Substitutions in a minibinder against a Microgenomates transcriptional repressor

A helical tyrosine, flanked by a lysine and an arginine, marked the binding site on the target, a transcriptional repressor from the Microgenomates group. All structures were computed, and every verdict on binding was a prediction from scoring a modeled interface, not a measurement.

Target sequence: MNTHLTLAHMQDKGLRITKVRRALIQLFSEHSIPYTANQIEKKLFAIGILVNKTTIYRELQFLSQNGYITEVYLHSNEISYESAELKHHHHLVCESCGNVDDVINCLVSELNREIYQKKKFKIRTHTLEFYGTCAKCAHIKHIK

Starting 70-residue binder: MPLTERRMREFARDVLEELQKSEQEAIDLLYAIEEMYGVRIDLDAFRRAAKKGEVTPEFVYRLLLEAKNQ

Each variant was made from, and compared with, the best design so far, called the template.

R7F+E10L+E18W+M36W was far inferior by the score. In the template, binder Arg7 paired with target Glu71, Glu10 hydrogen-bonded to target Tyr57, Glu18 lay against target Lys53, and Met36 rested on target Tyr57 and Gln61. The variant could not be placed reliably, perhaps because of lost polar bonds or added bulk.

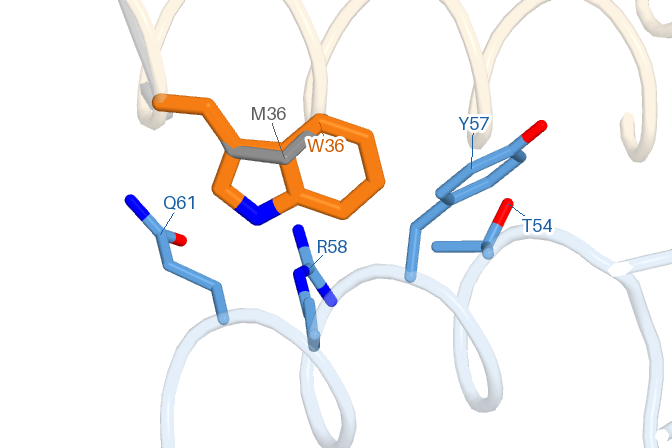
M36W overlaid on the template pose, with the old side chain gray, the new one orange, and target Thr54, Tyr57, Arg58 and Gln61 blue. These views use one predicted model apiece and draw its polar contacts as dashes; a bond that most other predictions lack is treated as absent in the text.

R6S+R7G+R13P+D14M also scored as far inferior, with no dependable model of the complex. It removed three binder arginines near the target's Glu71 and Asn77, along with Asp14, which had bonded to both Lys53 and Tyr57 of the target. Glycine and proline may also have destabilized the binder's first helix.

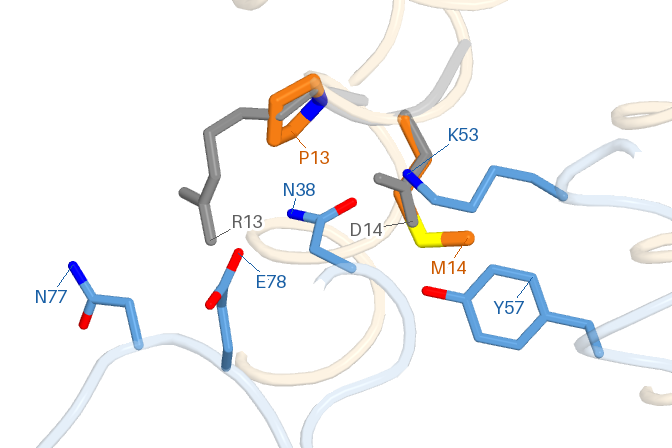
D14M and R13P overlaid near target Lys53, Tyr57, Asn77 and Glu78.

F11Y+R13H+D14S+E18D proved far inferior. Binder Phe11 and Asp14 had pressed against target Tyr57, and Asp14 and Glu18 against target Lys53. Serine could not keep the Asp14 salt bridge, a plausible cost, but the new contacts were uncertain and no substitution could be singled out.

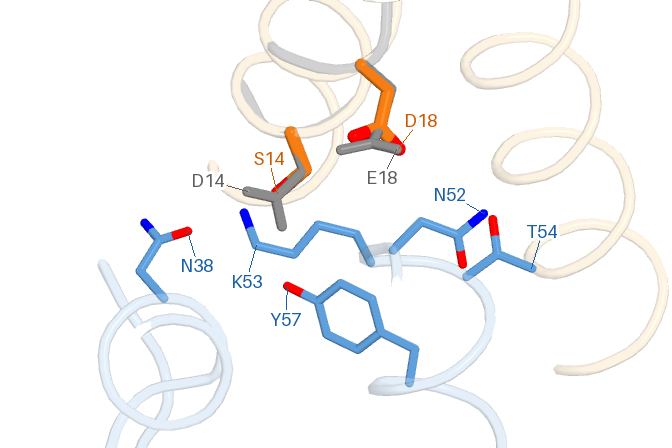
D14S and E18D overlaid near target Lys53, Thr54 and Tyr57.

E35R was inferior by the score. Glu35, on the binder's second helix, had formed a salt bridge with target Arg58. Reversing its charge probably turned attraction into repulsion, and the variant found no convincing position.

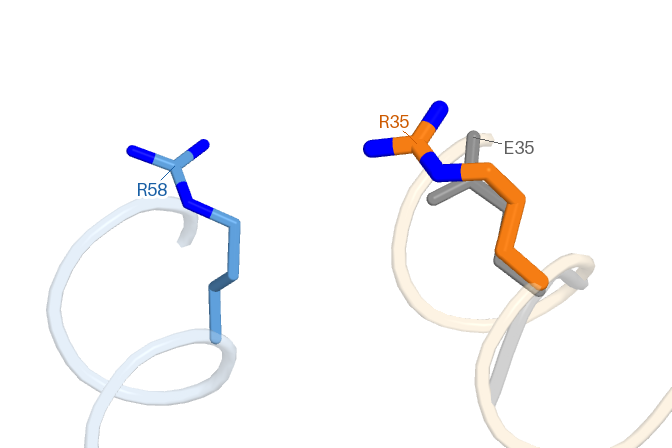
E35R beside target Arg58.

R7H+R13F+K21I+D28Y came out far inferior and could not be docked with confidence. Binder Arg13 and Asp28 had only grazed the site, whereas Arg7 and Lys21 had paired with target Glu71 and Glu41, respectively. Losing charge complementarity may have contributed.

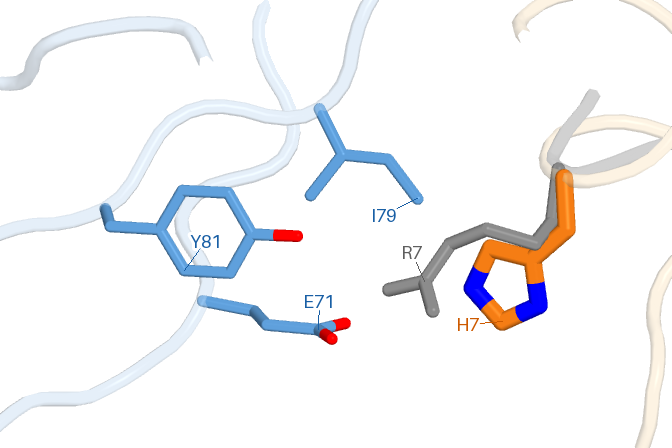
R7H overlaid near target Glu71, Ile79 and Tyr81.

E17D scored about level with the template. Binder Glu17 had formed a salt bridge with target Lys53 while lying near the like-charged target Glu41. The shorter aspartate only brushed the lysine, and binder Met1 gained contact with target Tyr73. The bridge seemed dispensable, or its loss was offset by reduced repulsion.

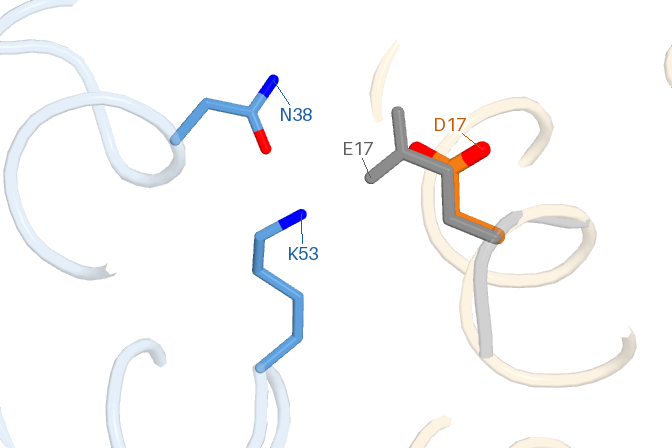
E17D beside target Asn38 and Lys53.

E17P was far inferior, leaving the binder's placement unresolved. Since aspartate had given up the same bridge to target Lys53 at little cost, the likelier cause was proline disrupting the first helix.

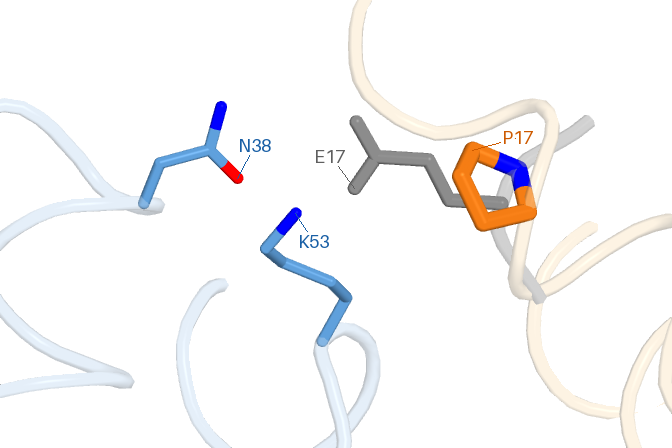
E17P overlaid near target Asn38 and Lys53.

A45E left the score essentially unchanged. Neither side chain at this position, on the binder's third helix, made lasting contact with the target. The starting design remained the template.

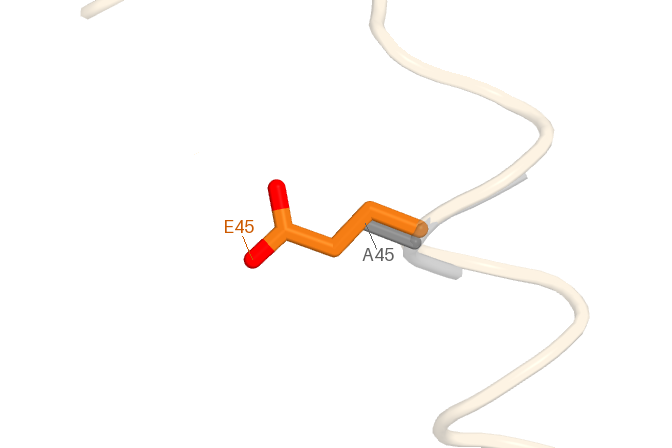
A45E, with no target residue close enough to draw.

E10Y+E25H+L29H+E35M ranked as far inferior. Binder Glu10 had hydrogen-bonded to target Tyr57 and the Ile79 backbone, Glu25 had skimmed target Thr54, and Leu29 had leaned on target Lys53. No reliable complex emerged. Crowding at position 10 and loss of the Glu35 bridge to target Arg58 were both possible causes.

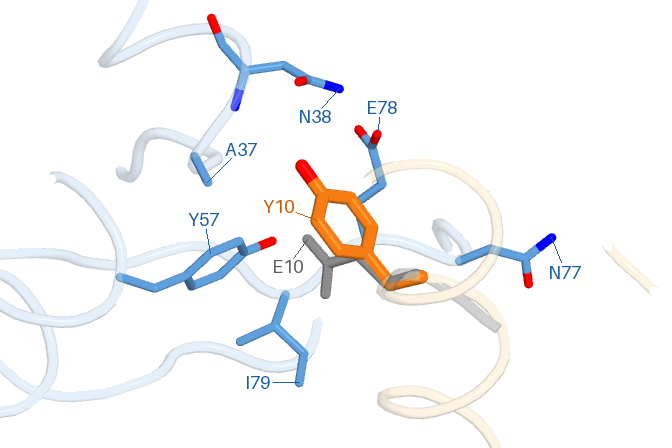
E10Y overlaid near target Tyr57, Glu78 and Ile79.

T4S+Y31D was superior by the score and became the template. Binder position 4 had no steady contact before or after, while Asp31, unlike the tyrosine, lightly touched target Arg58. Elsewhere, binder Arg13 gained a hydrogen bond to the target's Asn77 backbone, and Glu10 no longer sat close to the charge of target Glu78. An extra acid near the arginine may have helped, though neither substitution was tested alone.

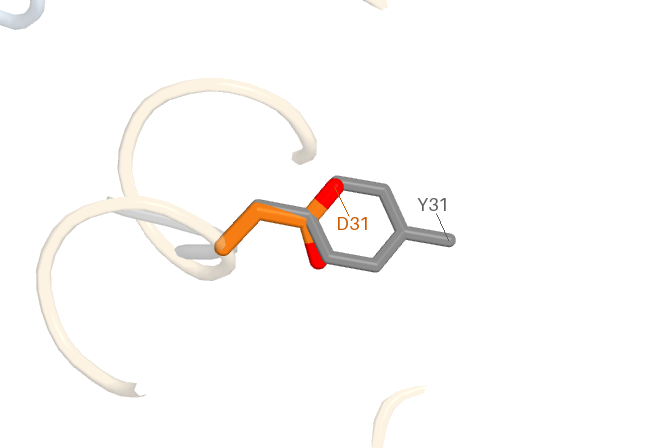
Y31D, with no target residue close enough to draw.

E18A+M36L+P57E+K68A was far inferior to this new template and had no trustworthy placement. Binder Pro57 and Lys68 had made no stable target contact. Suspicion therefore fell on losing Glu18 beside target Lys53, or on fitting a branched leucine where Met36 had met target Tyr57 and Gln61.

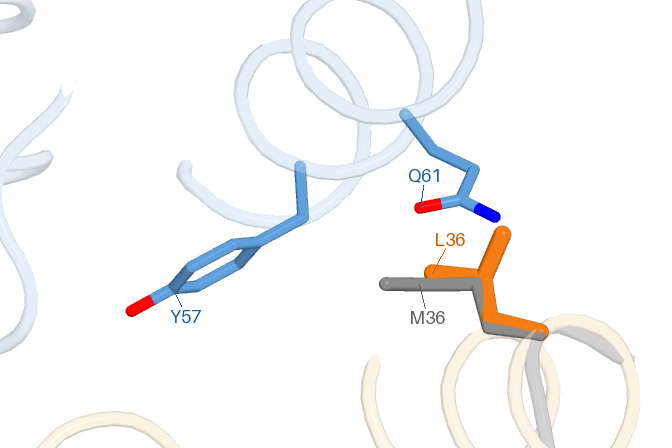
M36L beside target Tyr57 and Gln61.

R6I was far superior and was carried forward. Binder Arg6 had hydrogen-bonded to the target's Ser76 backbone and touched its Asn77 and Ile79. Isoleucine gave up the bond, kept both other contacts and added target Tyr73, suggesting that this loop suited a compact hydrophobic group better than a long, charged one. Binder Met36 also gained a backbone hydrogen bond to target Gln61. The improvement came even though binder Lys21 lost its bridge to target Glu41 and Glu10 again approached the charge of target Glu78.

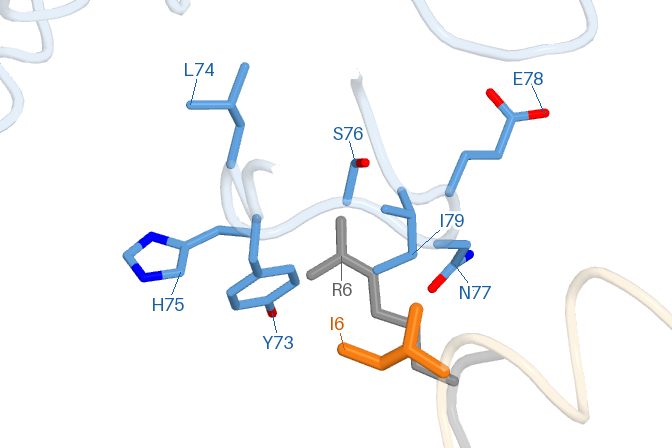
R6I beside target Tyr73, Ser76, Asn77 and Ile79.

E18F+L29E+A32L+E35D gave a far inferior score and no credible arrangement of the two chains. Binder Glu18 had touched target Lys53, Leu29 had made a backbone hydrogen bond to target Thr54, and Ala32 and Glu35 had both engaged target Arg58. Leucine may have crowded that arginine, and aspartate may have been too short to reach it.

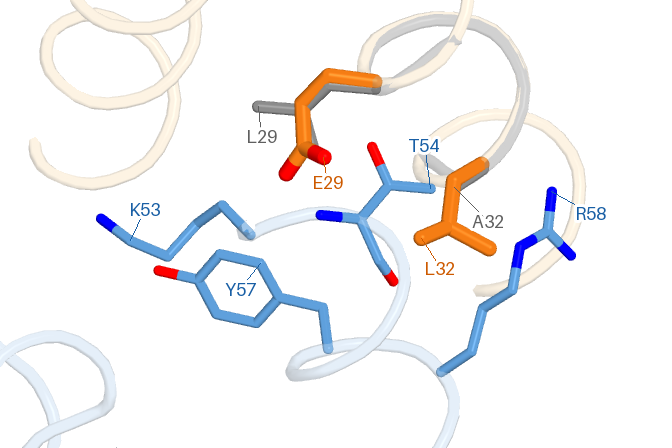
A32L and L29E overlaid near target Lys53, Thr54, Tyr57 and Arg58.

M36S was far inferior by the score. Serine still touched target Gln61 but lost the backbone hydrogen bond to it, as well as methionine's contact with target Tyr57. This single substitution suggested that the position needed a long, nonpolar side chain to reach the aromatic ring.

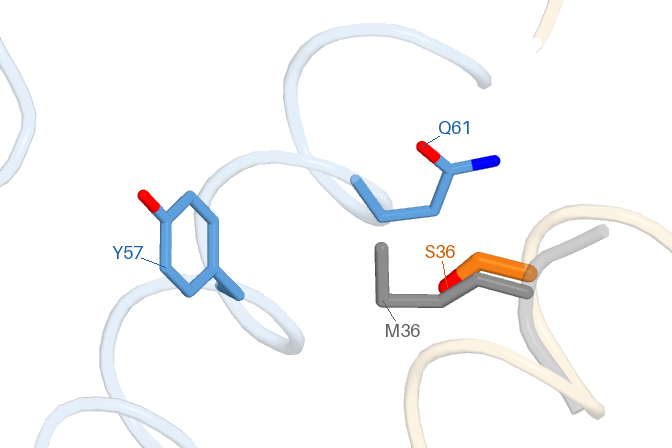
M36S beside target Tyr57 and Gln61.

M1S+I6K+E10Q+V39I turned out far inferior. Binder Lys6 lost isoleucine's contact with target Tyr73 and hydrogen-bonded to the target backbone at Leu74 and Ser76. Binder Gln10 kept the bond to the target's Ile79 backbone and added one to its Tyr57, Ser1 bonded to target Glu71, and position 39 stayed out of contact. Binder Lys21 and Leu29 also regained their contacts with target Glu41 and Lys53. These gains did not explain the drop, but the return of a long, positive side chain at position 6 was a likely factor, given how arginine had fared.

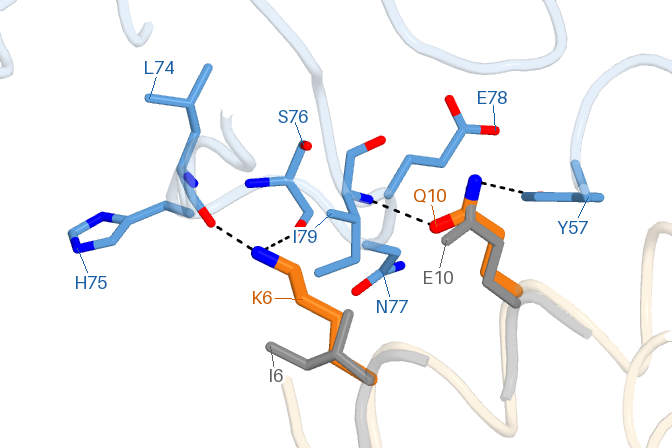
I6K and E10Q beside target Tyr57, Leu74, Ser76 and Ile79.

With L29P+A32G, the score was far inferior and the binding geometry uncertain. Binder Leu29 had supplied the backbone bond to target Thr54, and Ala32 had sat against target Arg58. Proline and glycine both disfavor helices, so they probably unsettled the second helix, which carried those contacts.

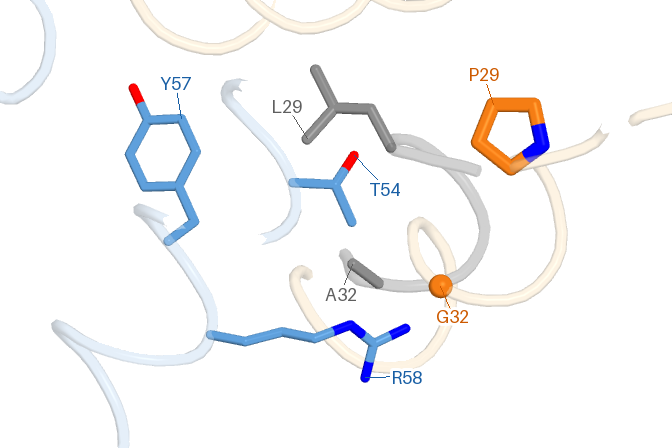
L29P and A32G overlaid near target Thr54, Tyr57 and Arg58.

M1S+E17Y+L19S+E54K was superior by the score and was kept. Binder Tyr17 lay against target Lys53 in place of the old salt bridge and hydrogen-bonded to target Glu41. Binder Ser1 replaced methionine's packing against target Glu71 with a hydrogen bond, while binder positions 19 and 54 remained off the interface. Binder Glu10 regained its bond to target Tyr57, and Arg13 settled against target Asn77. Tyrosine plausibly suited the spot by offering a ring to the lysine and a hydroxyl to the glutamate, but its contribution was not isolated.

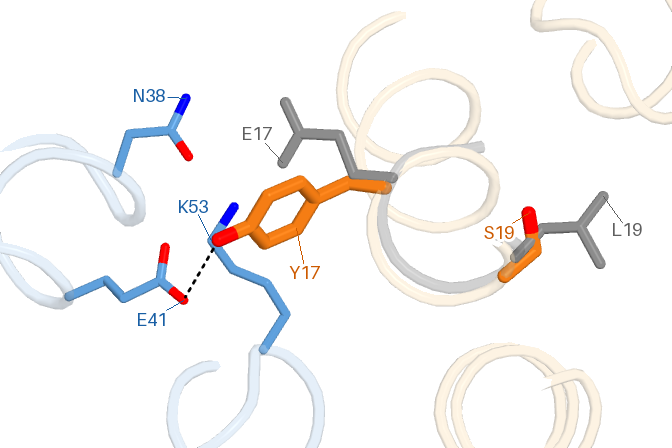
E17Y and L19S with target Asn38, Glu41 and Lys53.

The best design overall carried M1S+T4S+R6I+E17Y+L19S+Y31D+E54K. It was far superior to the start by the score, and its interface was predicted with confidence.

Final sequence: SPLSEIRMREFARDVLYESQKSEQEAIDLLDAIEEMYGVRIDLDAFRRAAKKGKVTPEFVYRLLLEAKNQ

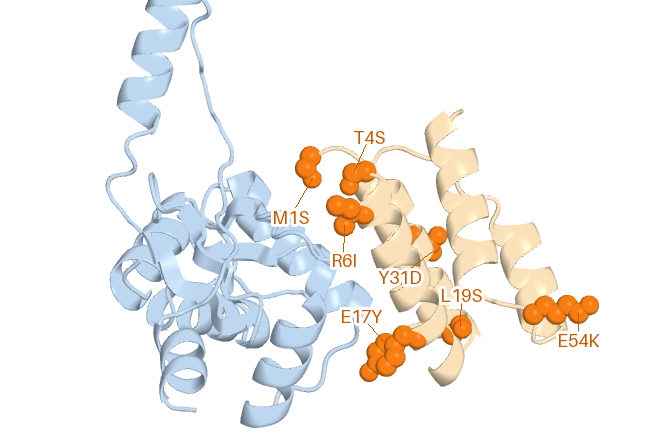
The final complex, with the target pale blue, the binder pale orange, and side chains that differ from the start as orange spheres.

The predictions favored a binder that surrounded target Tyr57, with hydrogen bonds from Glu10 and Asp14 and nonpolar contact from Phe11 and Met36. Single substitutions gave the clearest preferences: a compact hydrophobic residue at binder position 6 against target Asn77 and Ile79, an acid at 35 facing target Arg58, and a long, nonpolar side chain at 36. Support was less direct for Arg7 opposite target Glu71, Asp14 opposite target Lys53, a small Ala32 beside target Arg58, and Tyr17 reaching target Glu41, since these were examined only in combinations. The predictions disfavored positive charge at 6 or 35, a short polar residue at 36, proline in the contact helices, and replacing several of the central contacts at once.